# Reshaping a minibinder against an Aureimonas HPt protein

The target was an HPt domain-containing protein from Aureimonas.

Target sequence: MNQRRRVLDRQSGETAEAARPSRARPIDLVHLAGQTLGDRALEREILGLMAIQVEQCSARLGTANDGERRSLAHAIKGAARNIGAFALADRAEVSENHPGDSLATASLLAEMQRTGAFIRTLLG

Starting binder sequence: DLLERYLRAFRRLIDKAKEKLGLEVKREVKREGPNSVEYEVELQAGDLTRRFVLRVSRLPDPSDPDSPDDDYLKSLFIEQ

Folding the sequences together gives this model.
């Protein structure tokens, strides 16, 4: 059985480019397809709504107090997990748990920008 | 209207789940407040249960207490 060797070969061929989380695609599109039960029009609409939410939440994070940051991060975390934006969800979880940490907020904003840009490319 | 887009997407997802998974509506609740709307639908077929929640909240503008009511959002949740 050579199934184990194929897995190792595949990982080896991908390590340099896709191993770092910041270089992976922002959204797991297989996950999104599962959540929308294969409905491609629904996928596009949900992505459009997510892009708007990312833009609106990014604008508010700049002037948010700690309570607002916690609430915005919580909302972003939930929406991100639903569509398969797991790096964004991870950054949002850190900000939700540490709303006064400006490094966590900057990291969240950067991932929101990356995710929004990816969505705009997909919707095109 | 952004809220209507969320509602349409939510309803479409529920309809798709009913058709593809053979589920029926067990419970449907709408909660509407001044700054938020929450819709919850629970679907069931035998022991299989799926719960869908749409939660939409306004983002308050602390510098303008009279800001328009159409400023949205915080989240769209699909729970199972």
């Amino acid at each position: 059985m050579n199934q184990r060797r194929r897995v190792l070969d595949r990982q080896s061929g991908e390590t340099a480019e896709a191993a770092r989380p910041s270089r992976a695609r922002p959204i797991d599109l297989v996950h999104l397809a599962g959540q929308t039960l294969g409905d491609r029009a629904l996928e596009r609409e949900i992505l459009g709504l997510m892009a708007i939410q990312v833009e609106q939440c990014s604008a508010r994070l700049g002037t948010a107090n700690d309570g607002e940051r916690r609430s915005l991060a919580h909302a972003i975390k939930g929406a991100a997990r639903n569509i398969g934006a797991f790096a964004l969800a991870d950054r949002a979880e850190v900000s939700e748990n540490h709303p006064g940490d400006s490094l966590a907020t900057a990291s969240l904003l950067a991932e929101m920008q990356r995710t929004g840009a990816f969505i705009r490319t997909l919707l095109g | 209207d952004l809220l209507e887009r969320y509602l349409r997407a939510f309803r479409r997802l529920i309809d798709k789940a009913k058709e593809k998974l053979g589920l029926e509506v067990k419970r449907e609740v709408k909660r509407e407040g001044p700054n938020s709307v929450e819709y919850e639908v629970e679907l069931q077929a035998g022991d299989l249960t799926r719960r869908f929640v749409l939660r939409v909240s306004r983002l308050p503008d602390p510098s303008d207490p009279d800001s328009p009511d159409d400023d949205y959002l915080k989240s769209l949740f699909i729970e199972q």

All structures and changes in binding described here were predicted, not measured.

## Helix 1, the loop and strand 4

The first variant was A17I+L59F. Binder A17 grazed target L37, while loop residue L59 lay against target R60 and L72, its backbone hydrogen-bonded to R60. The variant was predicted to bind more loosely than the starting design, which remained the running best. I17 rested on target L37, and F59 shifted its packing to target E68, S71 and L72, perhaps a poorer fit.

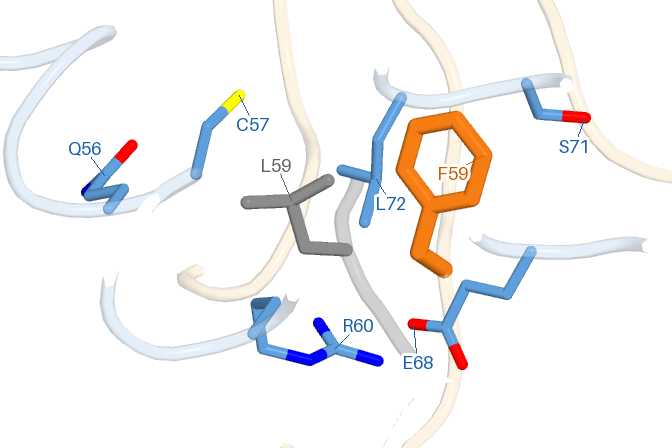
L59F near target R60, E68, S71 and L72, with the old side chain gray, the new one orange and target residues blue. These views use one predicted model apiece and draw its polar contacts as dashes; the description keeps to bonds found in a majority of the models.

Y6A+K74L changed a helix 1 tyrosine touching target L49 and a strand 4 lysine whose backbone bonded to target Q53. Predicted binding was about the same, so neither mutation was kept. L74 retained the bond and leaned on Q53, while binder L2 reached target L49, possibly compensating for the missing ring.

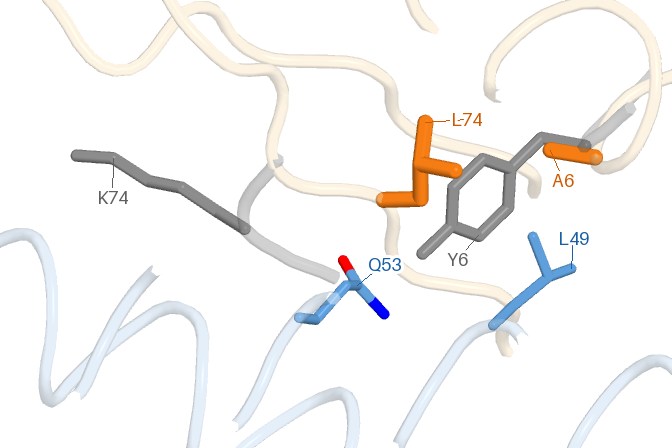
Y6A+K74L beside target L49 and Q53, with the old binder laid onto the new pose.

Y6Q+L59P altered the contacts with target L49 and with target R60 and L72. Computed binding strength was lower than for the running best. Q6 still touched L49, but P59 had no stable partner, and binder P60 lost its backbone bond to target R60. Proline's rigidity may have distorted the loop.

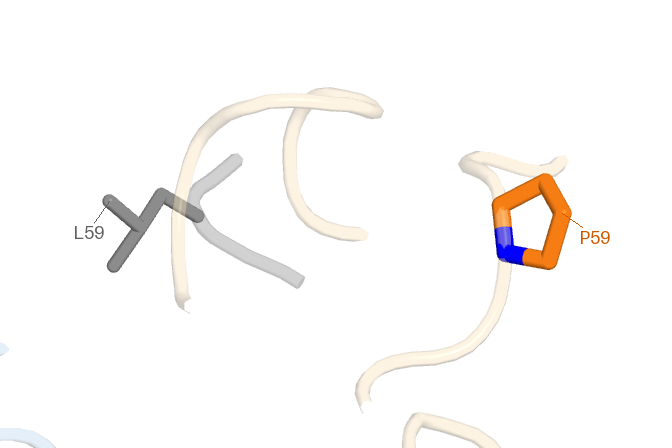
L59P, with the old binder laid onto the new pose and no target residue close enough to draw.

Y6V+A9M+L13V lay along helix 1, where Y6 met target L49, L13 met target L42, and A9 brushed both and target E45. The combination sharply reduced predicted binding. Both valines kept their partners, while M9 pressed against target E45, I46 and L49, possibly crowding a spot suited to a small residue.

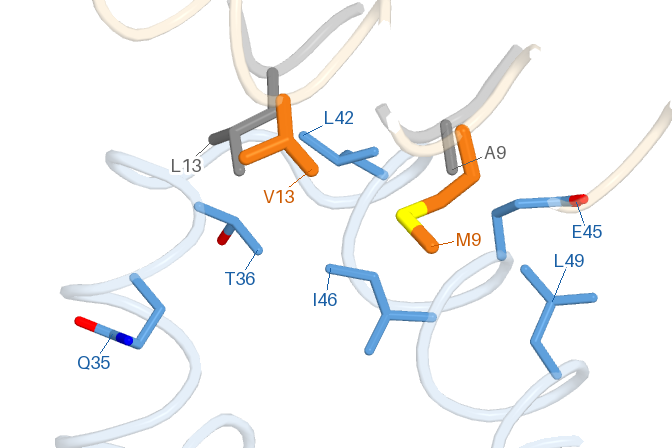
A9M+L13V facing target L42, E45, I46 and L49.

K16R+P60S+K74Y replaced a helix lysine lying on target L37 and D39, and two residues with backbone bonds to target R60 and Q53, respectively. Introducing them increased predicted affinity, making this the running best. R16 added a hydrogen bond to the backbone of target L37, binder L13 gained target T36 and I46, and Y74 kept its backbone bond. A better-seated helix may have outweighed the loss of both loop backbone bonds to target R60, though no mutation was tested alone.

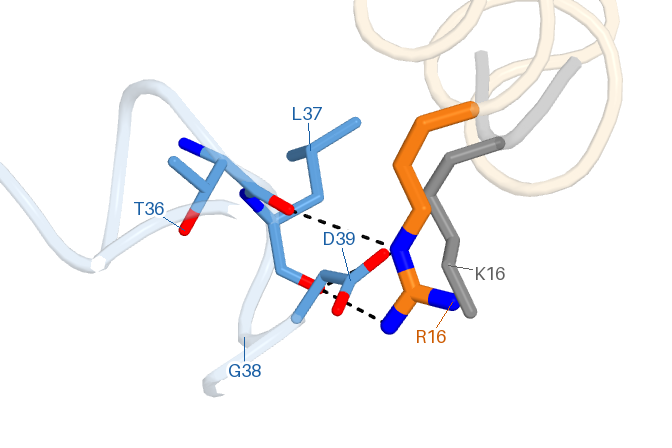
K16R beside target T36, L37, G38 and D39.

In R12K+R16P+L73F, the old R12 formed a salt bridge with target D39, R16 held target L37 and D39, and strand residue L73 touched target L72 and A75. The expected result was a loss of binding. F73 reached a broader patch, including target C57 and I76, but K12 lost the salt bridge and P16 the hydrogen bond. Proline may also have strained the helix.

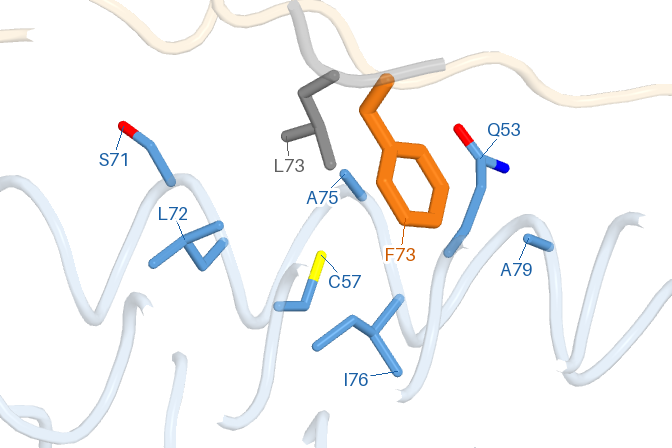
L73F among target Q53, C57, A75, I76 and A79.

R12N+L13I+R55T changed the partner of target D39, the leucine on target T36, L42 and I46, and a strand 3 arginine without lasting target contact. Modelled binding was looser than for the running best. N12 made no salt bridge, I13 retained only target L42, and T55 stayed unengaged, suggesting a weakened helix grip.

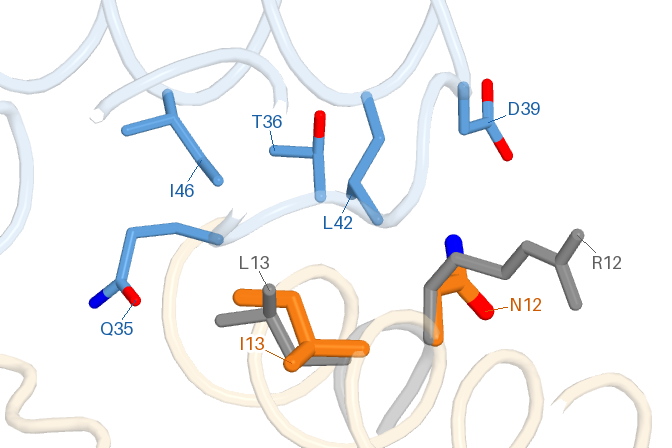
R12N+L13I near target T36, D39, L42 and I46.

## The loop and its flanking strands

D61E+F77E replaced a loop aspartate with no stable target partner and a strand 4 phenylalanine resting on target G78. Given these mutations, the binder was predicted to bind better, and it became the running best. E61 skimmed target R60, E77 still covered target G78, and binder L73 gained target S71. Glutamate might have suited the local charge, but these small contact changes did not clearly explain the gain.

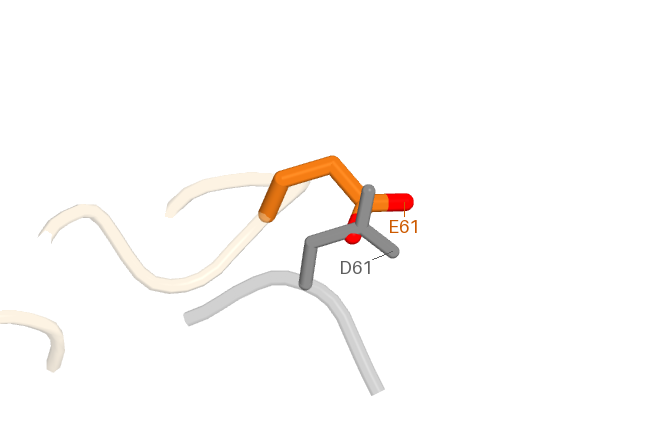
D61E, with no target residue near enough to draw.

S57I+L59Y involved an unengaged strand 3 serine and the loop leucine, now against target R60 and E68. Predicted binding strength fell below that of the running best. I57 reached target A75, while Y59 exchanged target E68 for L72. As with phenylalanine, the ring may have fitted less well than leucine.

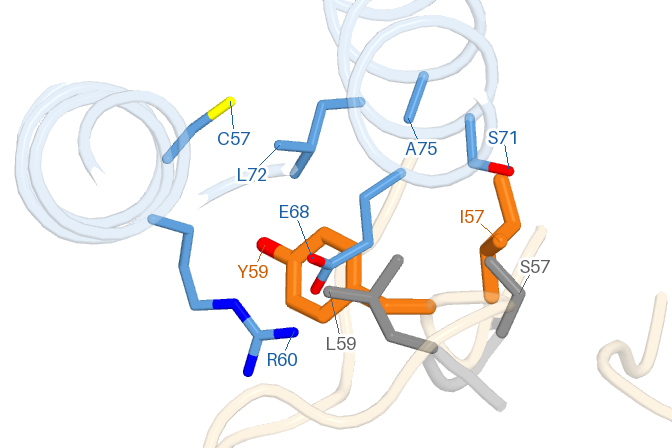
S57I+L59Y near target R60, E68, L72 and A75.

L59Y+E77Y paired the same loop mutation with replacement of the glutamate on target G78. This reduced computed binding. Y59 again traded target E68 for L72, and Y77 only brushed the surface around target G78. Suspicion of aromatic residues at binder position 59 grew, although losing E77 could also have mattered.

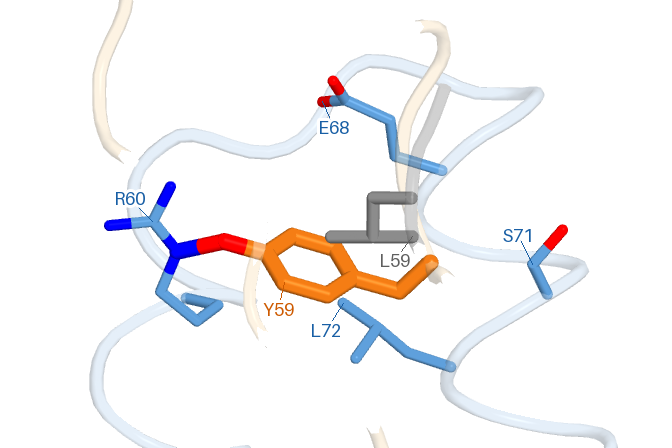
L59Y beside target R60, E68, S71 and L72.

Y74E+L76H+E77S reworked strand 4, where the backbones of Y74 and L76 bonded to target Q53 and N82, and E77 covered target G78. Introducing these mutations decreased predicted affinity. E74 kept its bond and H76 hydrogen-bonded to N82, but S77 lost contact. Removing two largely hydrophobic side chains may also have unsettled the strand.

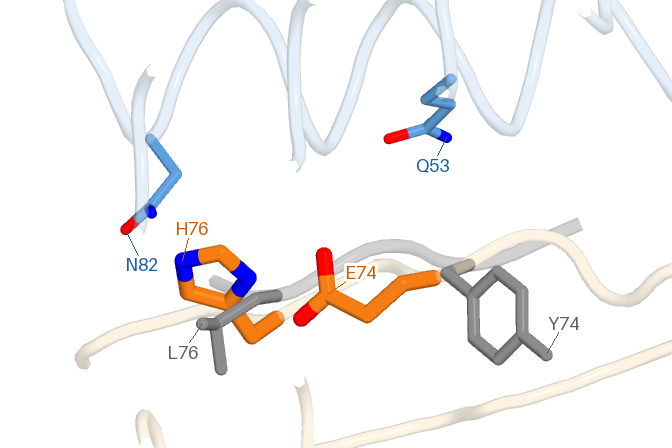
Y74E+L76H with target Q53 and N82.

## The ends of helix 1 and the contacts around target R60

R16Q+A17F+I78E changed the arginine bonded to target L37, the alanine grazing L37, and a strand isoleucine on target Q35. The modelled result was a loss of binding. Q16 hydrogen-bonded to target D39, F17 covered target Q35 and L37, and E78 bonded to Q35. These contacts apparently could not replace the arginine's bond and the lost packing of binder L13 against target T36 and I46.

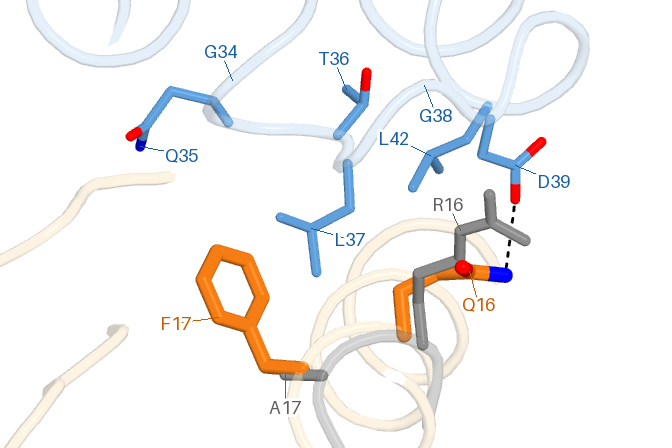
R16Q+A17F along target Q35, L37 and D39.

In L2V+Y6F+R50D, the old L2 touched target I52, Y6 touched target L49, and strand 3 residue R50 skimmed target G34, Q35 and L37. Predicted binding was far looser than for the running best. F6 added target Q53, but V2 fell short of I52 and D50 made no lasting contact. Lost helix packing or the charge reversal could have been responsible.

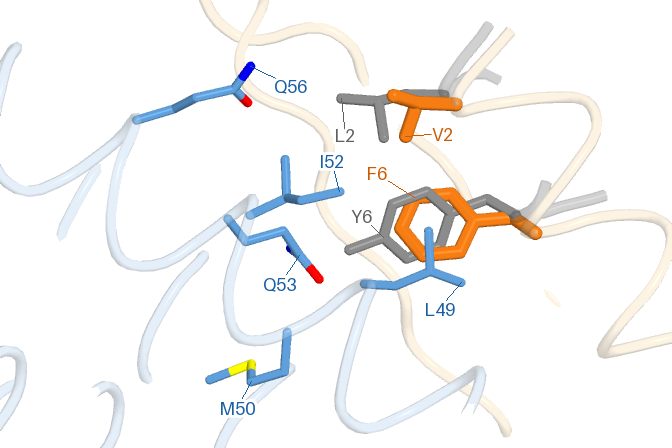
L2V+Y6F near target L49, I52 and Q53.

D71N+L73A replaced a loop aspartate salt-bridged to target R60 and the leucine on target S71, L72 and A75. The variant was expected to bind about as well as the running best and was not kept. Both new residues made only glancing contact, but binder Y6, Y74 and S75 gained contacts with target L49, Q53 and A75, respectively, perhaps compensating.

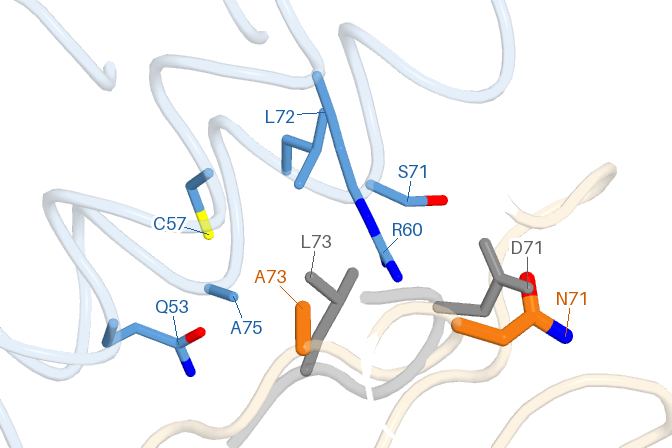
D71N+L73A near target R60, S71, L72 and A75.

L2I+S63Q changed the leucine on target I52 and a loop serine hydrogen-bonded to target R60. Computed binding strength was lower than for the running best. Each new side chain merely grazed the old partner. Like valine, isoleucine branches close to the backbone, which may have hindered its reach toward target I52.

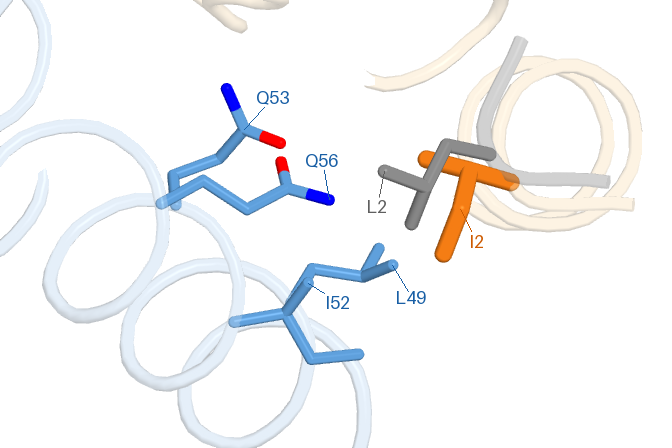
L2I beside target L49, I52, Q53 and Q56.

## The rim around target L37

A17Y+S75N enlarged two residues in light contact, A17 with target L37 and S75 with target A75, G78 and A79. This left predicted binding about as it was, and the running best stood. Y17 covered target Q35 and L37 and bonded to the Q35 backbone, while N75 settled on target A75. Binder L13 lost target T36 and I46, possibly cancelling those gains.

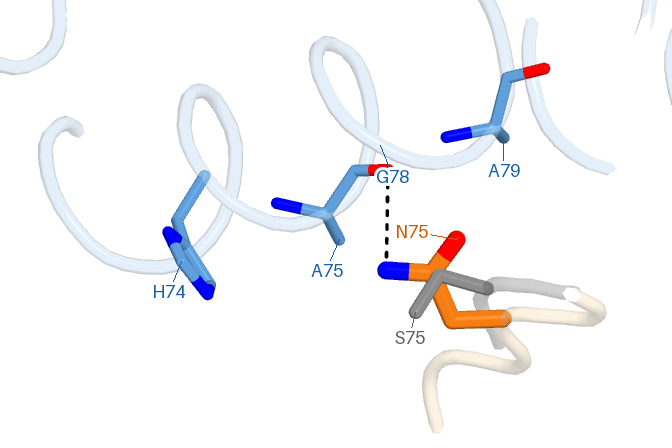
S75N near target H74, A75, G78 and A79.

L21F+R50W replaced a helix leucine resting on target L37 and the strand arginine skimming that same residue. Introducing the pair greatly decreased predicted affinity. Both rings met L37, but binder R16 lost its bond to the L37 backbone. Despite new contacts along strand 4, the added bulk may have disturbed this rim.

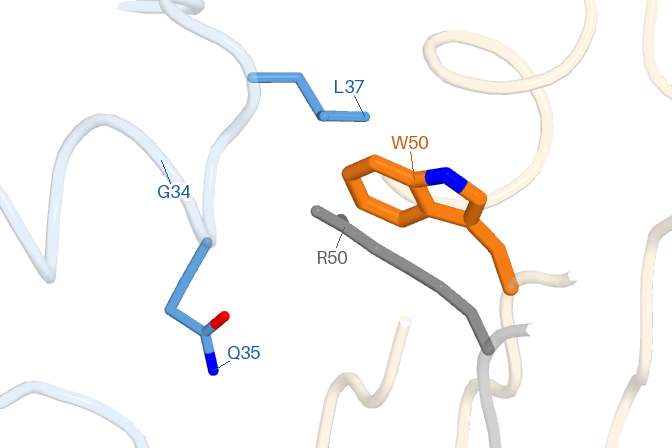
R50W beside target G34, Q35 and L37.

K20M+L21S+D71Q changed a lysine brushing target L37, the leucine against it, and the aspartate paired with target R60. The predicted result was a large loss of binding. M20 reached L37, but S21 and Q71 had no stable partners. Because an earlier variant tolerated losing the salt bridge, removal of L21 seemed the likelier cause.

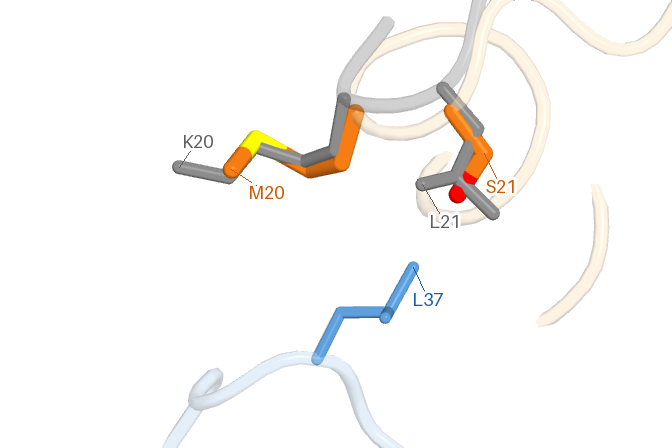
K20M+L21S next to target L37.

## The whole interface

The best design overall carried K16R+P60S+D61E+K74Y+F77E. It was predicted to bind far better than the starting design, with a confidently modelled interface.

Final binder sequence: DLLERYLRAFRRLIDRAKEKLGLEVKREVKREGPNSVEYEVELQAGDLTRRFVLRVSRLSEPSDPDSPDDDYLYSLEIEQ

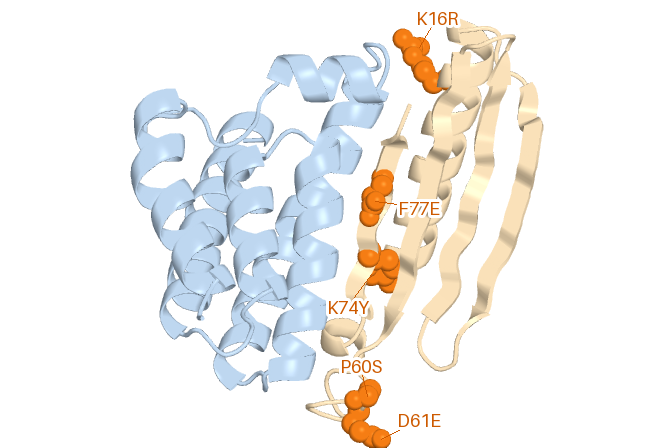
The final complex, with the target pale blue, the binder pale orange and side chains that differ from the start as orange spheres.

The predictions favored a binder helix with leucines at position 2 for target I52, at 13 for target T36, L42 and I46, and at 21 for target L37. Arginines flanked them: binder R5 and R12 paired with target E45 and D39, and R16 bonded to the target L37 backbone. On strand 4, the favored design used backbone bonds from Y74 and L76 to target Q53 and N82, with E77 over target G78, while its loop kept L59 against target R60 and E68. Binder positions 6, 71, 73 and 74 tolerated some substitutions.

Because mutations always came in groups, the cautions remain inferences. The predictions disfavored valine or isoleucine at binder positions 2 and 13, aromatic residues or proline at 59, and replacement of R12 or R16. Every variant that changed binder A9, L21 or R50 suffered a large predicted loss.